Nanobody design against the phage gp6-like head-tail connector protein of Rhizobium rhizogenes

The surface covered by this nanobody consists of the connector protein's N-terminal loop and parts of the neighboring helices. All structures and effects on binding described here come from computational prediction, and none has been measured.

Target sequence: MLDPIDLVTLEAAKRRLRILHDDEDDSIQDMVTEASAAIIDYVKLDDDELAALSGIQQHTARLACLNLVKWLYNDKDGQLGVKVASGYLPESVTMGLHRIRMPALA

Starting nanobody: QVQLVESGGGLVQAGGSLRLSCAASGSISNIYAMGWYRQAPGKQRDFLAVIRSGGSTSYADSVKGRFTISRDNAKNTAYLQMNSLKVEDTAVYYCAALLQDEVFKKYWGQGTQVTVSS

Predicted starting complex, target first:
Amino acid sequence: MLDPIDLVTLEAAKRRLRILHDDEDDSIQDMVTEASAAIIDYVKLDDDELAALSGIQQHTARLACLNLVKWLYNDKDGQLGVKVASGYLPESVTMGLHRIRMPALA
Amino acid sequence: QVQLVESGGGLVQAGGSLRLSCAASGSISNIYAMGWYRQAPGKQRDFLAVIRSGGSTSYADSVKGRFTISRDNAKNTAYLQMNSLKVEDTAVYYCAALLQDEVFKKYWGQGTQVTVSS
């Protein structure tokens, strides 16, 4: 079962999106949670391995998470959200993650 | 470093209620979220609920409608109100905390036993 870990805070996500109001906080929090879960599942690390990541590796995961939140926020018709739920991540997100993930297949 | 202490566990009959508490101490200024997990014998630890510093909550589907997480920021304490308990809720219940600057590291309590009898 996926743990609901927020890789970034709601406030960090709002700064990335340049949003100053609170009207969409619940929706953006849902995106943060979904993006975080997708990245954690993609990297295939357990809790101990995640806690052992270097500061640079953690920063890389946070940036990938912020990029995915931005993609979800701008997602028309929810199509990217459906793909993320089935395990797809955009290349702009995964390029940042190769420093963390052990390749499972080509 | 954050220390977490769970309390409120015990024996309860099916259909009953319990309220668990998790008091945080130590370097608590950066706690972003507090959550509850449980582990039954021979099973993996399961997520139950989380409450974030802004008040946002998330629940596992298995406990939605029966369990409610809340937080007293002045006491740095999270609570799990468990209603309509079932025998399958029997487990060790763990509190966890997430710090804002260490998002990949969970701080865990020692656990408190909840036993639901039929």
């Amino acid at each position: 079962m996926l743990d609901p870990i927020d890789l970034v805070t709601l406030e960090a996500a709002k700064r990335r999106l340049r949003i100053l109001h609170d009207d969409e906080d619940d929706s953006i929090q849902d995106m943060v949670t979904e993006a975080s879960a997708a990245i954690i599942d993609y990297v295939k690390l357990d809790d101990d391995e995640l806690a052992a990541l270097s500061g640079i590796q953690q920063h890389t995961a946070r940036l990938a998470c912020l990029n995915l939140v931005k993609w979800l926020y701008n997602d028309k018709d929810g199509q990217l959200g459906v793909k993320v739920a089935s395990g797809y991540l955009p290349e702009s997100v995964t390029m940042g993650l190769h420093r963390i993930r052990m390749p499972a297949l080509a | 470093q954050v220390q977490l202490v769970e309390s409120g566990g015990g024996l309860v009959q099916a259909g009953g209620s319990l309220r668990l508490s998790c008091a945080a101490s130590g370097s608590i200024s950066n706690i972003y979220a507090m959550g509850w997990y449980r582990q039954a014998p021979g099973k993996q630890r399961d997520f139950l609920a989380v409450i974030r510093s802004g008040g946002s909550t998330s629940y596992a589907d298995s406990v939605k409608g029966r369990f409610t997480i809340s937080r007293d920021n002045a006491k740095n304490t999270a609570y799990l109100q468990m209603n309509s308990l079932k025998v399958e809720d029997t487990a060790v219940y763990y509190c966890a905390a997430l710090l804002q600057d260490e998002v990949f590291k969970k701080y865990w309590g020692q656990g408190t036993q909840v036993t639901v009898s039929s």

Numbering runs sequentially along each chain and follows no antibody scheme. Each design is made from, and compared with, the parent, meaning the best design so far. Substitutions are always in the binder.

Design 1. A33S adds a hydroxyl in CDR1, and R52Y replaces a positive charge in CDR2 with an aromatic ring. The starting nanobody cannot be placed reliably on the target, so neither old residue has known contacts. Predicted affinity is lower. The variant's placement is also uncertain, leaving the cause unexplained.

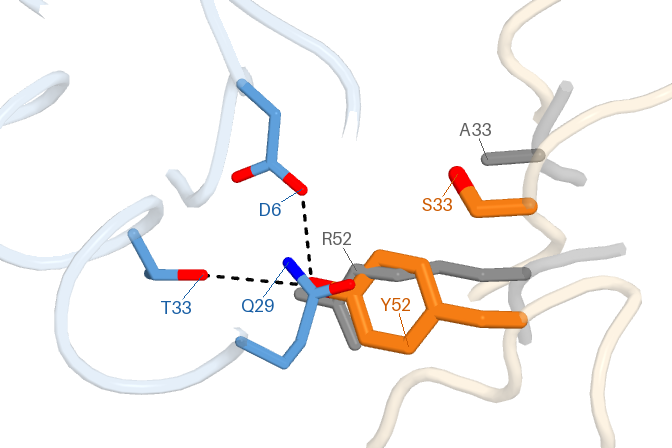
R52Y and A33S near target Asp6, Gln29 and Thr33, with old side chains gray, new ones orange and target residues blue. The close-ups each come from a single predicted structure, whose polar contacts are dashed; only those that persist from model to model count as bonds in the text.

Design 2. Y32I in CDR1 and R52K in CDR2 again replace residues with no assignable contacts. The pair is computed to be unfavorable. No dependable pose emerges to show why.

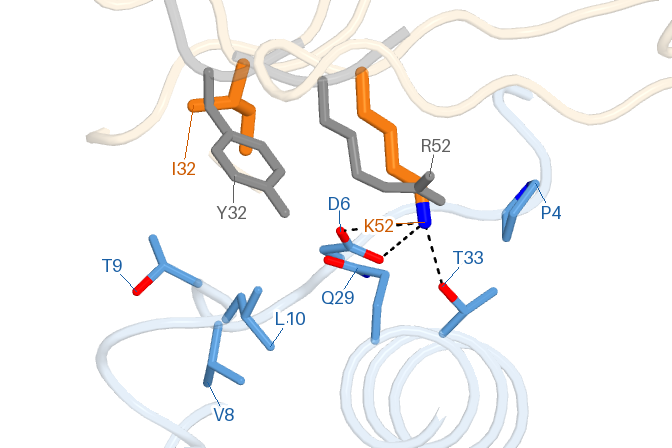
R52K and Y32I with target residues including Asp6, Thr9, Leu10 and Gln29.

Design 3. E102N removes a negative charge from CDR3, at a position whose partners are unknown. Predicted affinity is about the same, and the starting nanobody remains the parent. The binding mode is still unresolved.

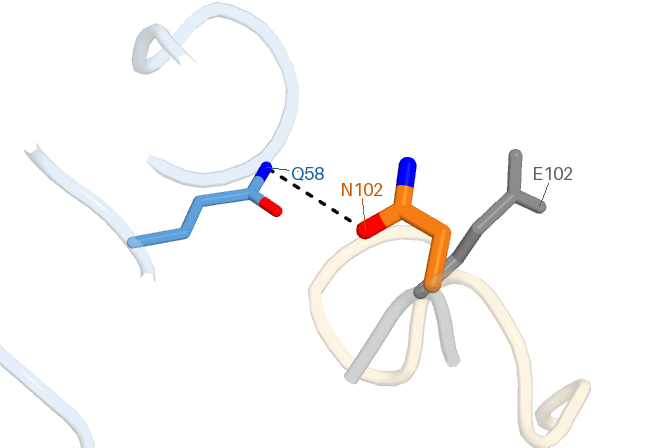
E102N beside target Gln58.

Design 4. R52Y, S56I and S58K replace an arginine and two serines in CDR2, none with established contacts. The modelled interaction gets stronger, and this design becomes the parent. The binder now has a defined pose. Its Tyr52 hydrogen-bonds to target Asp6 and lies against Gln29, while its Ile56 rests on target Asp25 and Gln29. Binder Lys58 forms salt bridges with target Asp26 and Asp30 and a hydrogen bond to the Asp26 backbone. A hydroxyl donor and a positive charge plausibly suit this acidic patch, but no single substitution can be credited, and R52Y was also part of the unfavorable design 1.

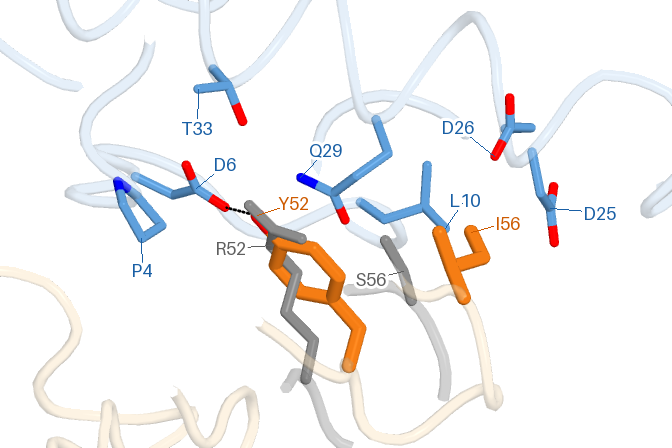
R52Y and S56I among target residues including Asp6, Asp25, Asp26 and Gln29.

Design 5. Y32R is combined with I56L. In the parent, Tyr32 hydrogen-bonds to target Asp6, Gln29 and the Leu10 backbone and packs against Asp6 and Thr9; binder Ile56 touches target Asp25 and Gln29. The predicted effect is negative. The pose becomes uncertain, perhaps because a flexible arginine cannot reproduce the fit of the tyrosine, although the altered branching at position 56 may contribute.

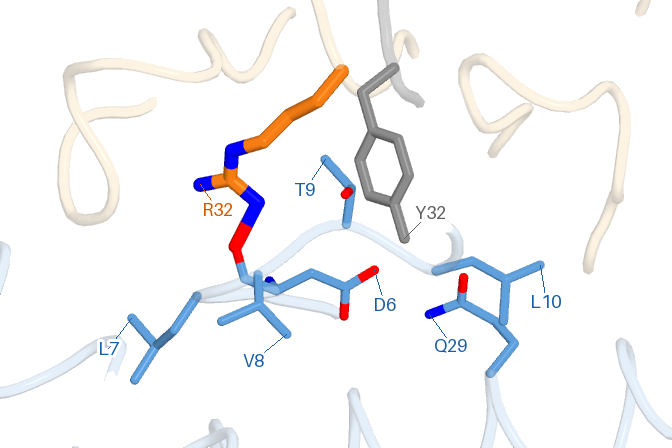
Y32R beside target residues Asp6 through Leu10 and Gln29.

Design 6. V50G removes a CDR2 side chain that sits against target Pro4. This is predicted to destabilize the complex. The variant has no reliable placement. Glycine probably leaves a gap beside the nonpolar proline ring and may also loosen the binder's backbone.

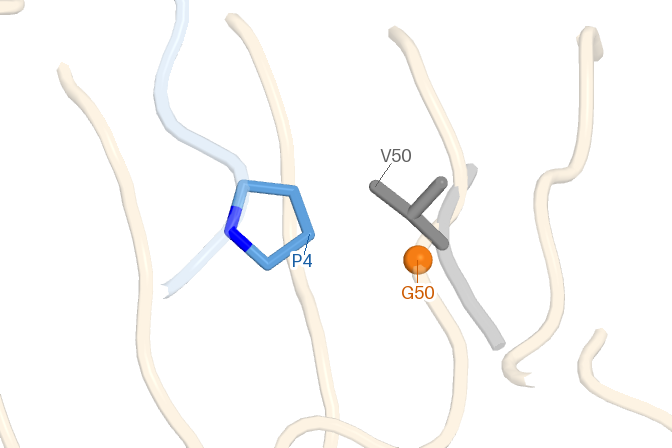
V50G next to target Pro4.

Design 7. Y32K and I56D put charges in place of the tyrosine that links target Asp6, Thr9, Leu10 and Gln29 and the isoleucine lying on target Asp25 and Gln29. Predicted affinity is much lower. No clear pose remains. Lysine lacks the ring, and aspartate may be repelled by target Asp25 and Asp26, but the two effects cannot be separated.

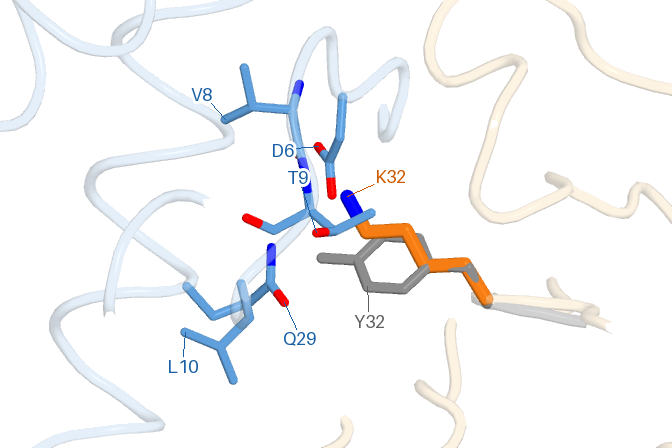
Y32K overlaid on the parent's pose, with target Asp6, Val8, Thr9, Leu10 and Gln29.

Design 8. F104Y adds a hydroxyl to a CDR3 ring nestled among target Leu7, Leu50, Gln58 and Ala61. The substitution is computed to be strongly unfavorable. This small addition is enough to lose the defined pose. The largely hydrophobic pocket probably has no room for the hydroxyl, or no partner to compensate for burying it.

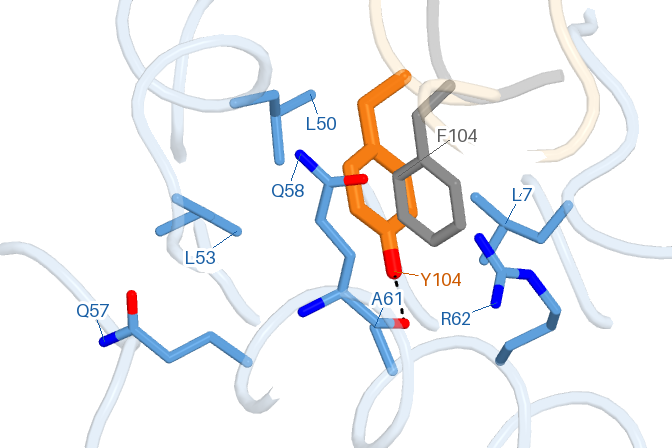
F104Y among target residues including Leu7, Leu50, Leu53, Gln58 and Ala61.

Design 9. Y52H, I56F and K105W are made together. In the parent, Tyr52 engages target Asp6 and Gln29, Ile56 meets target Asp25 and Gln29, and Lys105 in CDR3 leans on target Ala51. The modelled interaction gets much weaker. New contacts cannot be assigned. The larger rings may crowd the interface, or histidine may fall short of target Asp6.

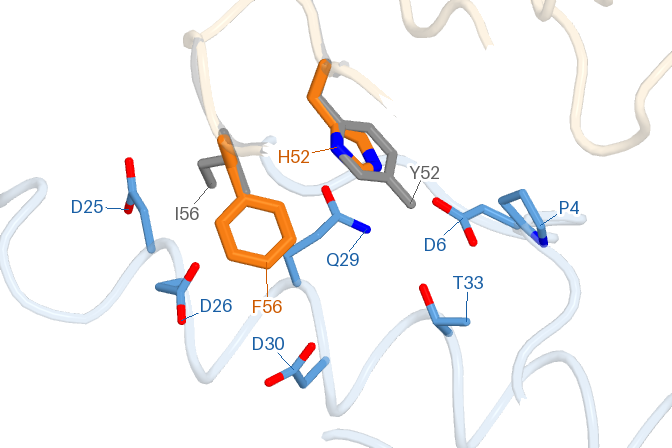
I56F and Y52H overlaid on the parent's pose, near target Asp6, Asp25, Gln29 and Thr33.

Design 10. I56L, K58F and F104N alter, respectively, the contact with target Asp25 and Gln29, the salt bridges to Asp26 and Asp30, and the ring beside Leu7 and Leu50. The predicted effect is strongly negative. The binder is no longer placed with confidence. A small polar asparagine would be expected to suit the hydrophobic pocket poorly, in keeping with design 8, though the other substitutions may share responsibility.

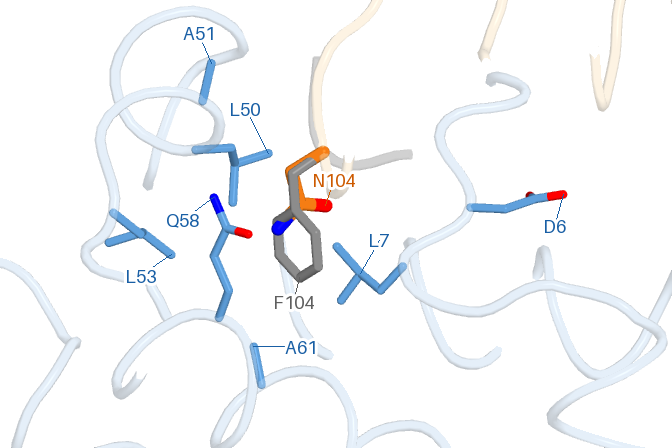
F104N overlaid on the parent's pose, near target Leu7, Leu50, Gln58 and Ala61.

Design 11. V103L lengthens a CDR3 side chain that touches target Asp6 and Leu7. Predicted affinity is much higher, and the substitution is carried forward. Leu103 keeps those contacts and extends to target Val8 and Thr9. Elsewhere, binder Tyr52 gains packing against target Asp6, and binder Leu98 against target Ile5. The extra carbon probably lets the binder fit more closely along the N-terminal loop.

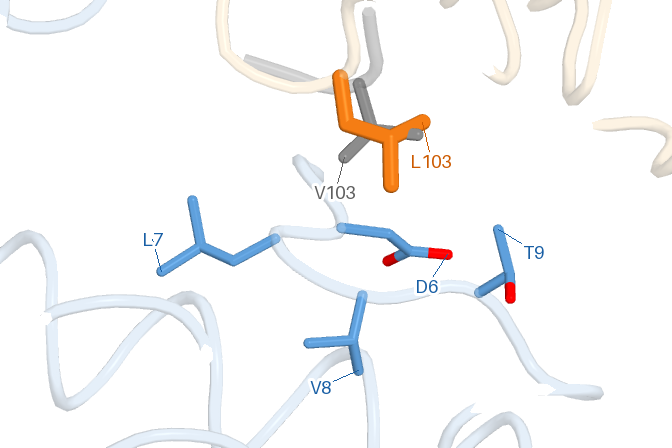
V103L alongside target Asp6, Leu7, Val8 and Thr9.

Design 12. Y52L replaces a tyrosine that, in this parent, hydrogen-bonds to target Asp6 and Thr33 and rests against Asp6 and Gln29. It is predicted to destabilize the complex greatly. Leu52 retains only the Gln29 contact, and binder Leu103 loses touch with target Leu7. Hydrophobic bulk alone appears insufficient here, presumably because a leucine side chain has less reach and cannot form hydrogen bonds.

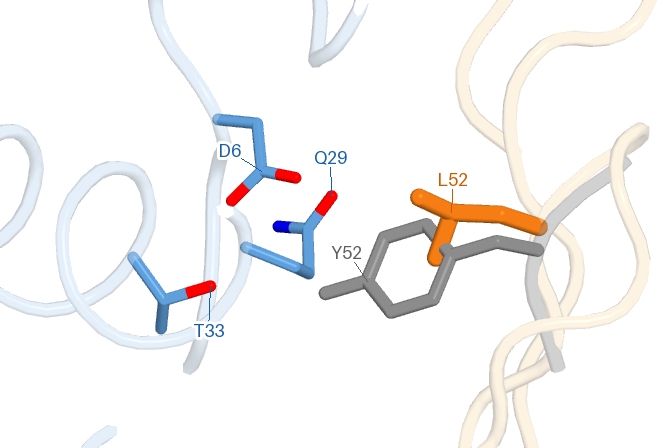
Y52L with target Asp6, Gln29 and Thr33.

Design 13. E102N and K106R both lie in CDR3. Glu102 has no persistent partner, while Lys106 forms a salt bridge with target Asp3 and contacts Ile5. The pair is computed to be favorable and gives the new parent. Arg106 keeps the lysine's contacts and adds a salt bridge to target Asp47, whereas Asn102 only grazes target Gln58. Framework Trp108 gains a hydrogen bond to target Asp47, and binder Leu98 loses its packing with target Ile5. Arginine's broad guanidinium group spanning both aspartates is a likely reason, although removing a negative charge near an acidic target may also help.

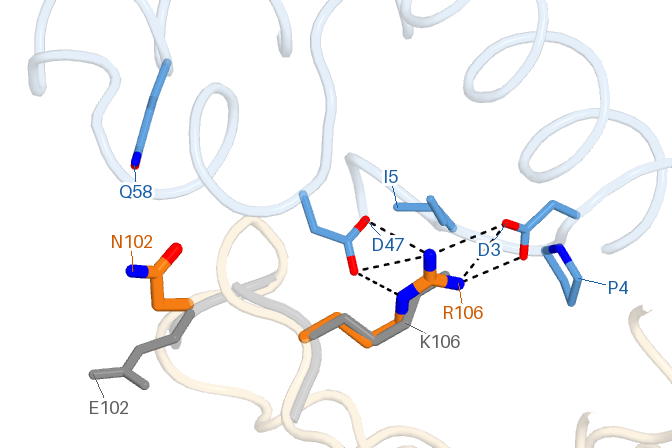
K106R and E102N with target Asp3, Pro4, Ile5, Asp47 and Gln58.

Design 14. L103V and R106K restore two starting residues, replacing the leucine that spans target Asp6 through Thr9 and the arginine between target Asp3 and Asp47. The modelled interaction gets far weaker. Val103 touches only target Leu7, and Lys106 keeps target Ile5 and Asp47 but not Asp3. Hydrogen bonds from binder Tyr37, Lys58 and Trp108 disappear, although binder Tyr32 regains one to target Asp6. Reduced reach at both positions would fit designs 11 and 13.

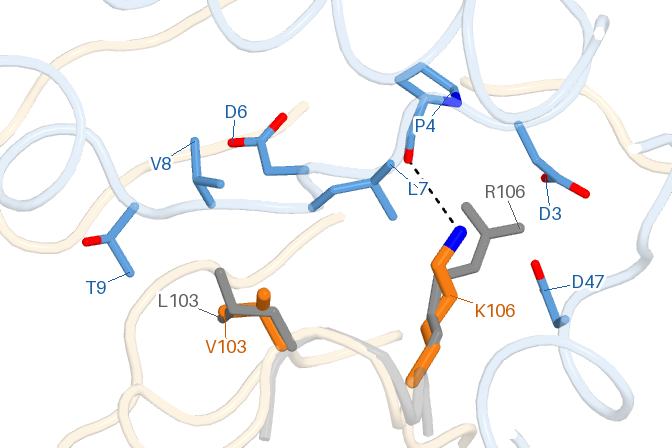
L103V and R106K near target Asp3, Asp6 through Thr9, and Asp47.

Design 15. K58N removes the charge paired with target Asp26 and Asp30, and L98N replaces a CDR3 leucine that just brushes target Pro4 and Asp6. The predicted effect is roughly neutral, so the parent stays. Asn58 contacts target Met1, and Asn98 has no lasting contact. Binder Phe47 picks up target Leu2, while binder Tyr32 loses packing against target Asp6. The salt bridges may contribute little, or the other changes may offset their loss.

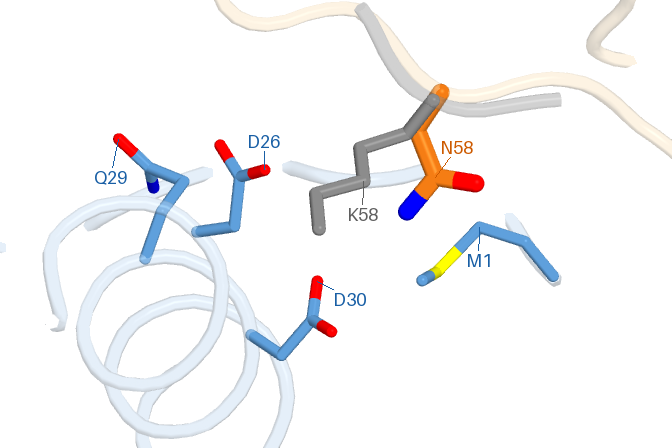
K58N with target Met1, Asp26, Gln29 and Asp30.

Design 16. Y32P and R106T replace the tyrosine contacting target Asp6, Thr9, Leu10 and Gln29 and the arginine contacting target Asp3, Ile5 and Asp47. Predicted affinity is far lower. Without a trustworthy pose the reasons are tentative: proline may distort CDR1, and threonine is too short and lacks the charge to bridge the aspartates.

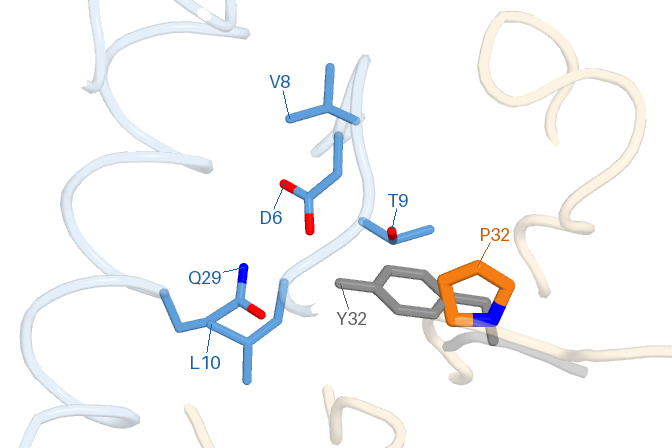
Y32P with target Asp6, Val8, Thr9, Leu10 and Gln29.

The best design overall is design 13, carrying R52Y, S56I, S58K, E102N, V103L and K106R. Its predicted affinity is much higher than that of the starting nanobody, and its interface is modelled with confidence.

Final sequence: QVQLVESGGGLVQAGGSLRLSCAASGSISNIYAMGWYRQAPGKQRDFLAVIYSGGITKYADSVKGRFTISRDNAKNTAYLQMNSLKVEDTAVYYCAALLQDNLFKRYWGQGTQVTVSS

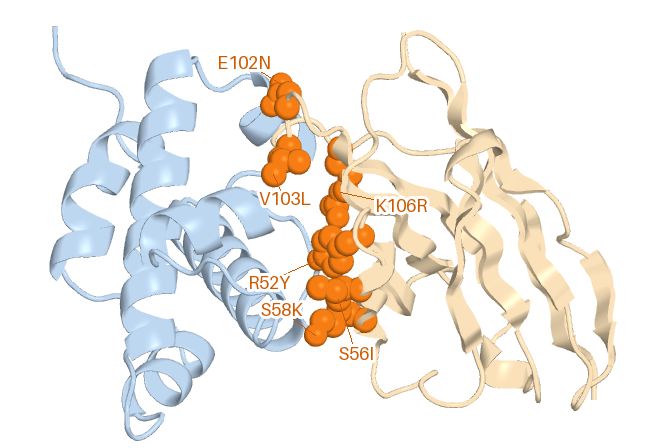
The final complex, with the target pale blue, the binder pale orange and side chains that differ from the start as orange spheres.

The predictions favor a binder that combines closely fitted hydrophobic side chains with polar partners for the target's aspartates. The clearest evidence, from single substitutions, supports leucine at binder position 103 along the N-terminal loop, phenylalanine at 104 in the pocket around target Leu7 and Leu50, tyrosine at 52 reaching target Asp6 and Thr33, and valine at 50 against target Pro4.

Combined substitutions suggest keeping binder Tyr32 between the target's loop and Gln29, Ile56 against target Asp25 and Gln29, and Arg106 between target Asp3 and Asp47. Framework Tyr37 and Trp108 also hydrogen-bond to those two aspartates, though neither is varied. Binder positions 58, 98 and 102 appear more tolerant, each accepting asparagine.

The predictions disfavor a polar group at 104, a shorter side chain at 103, leucine at 52 and glycine at 50. Replacing Tyr32 also looks best avoided, although it is only ever changed together with another residue.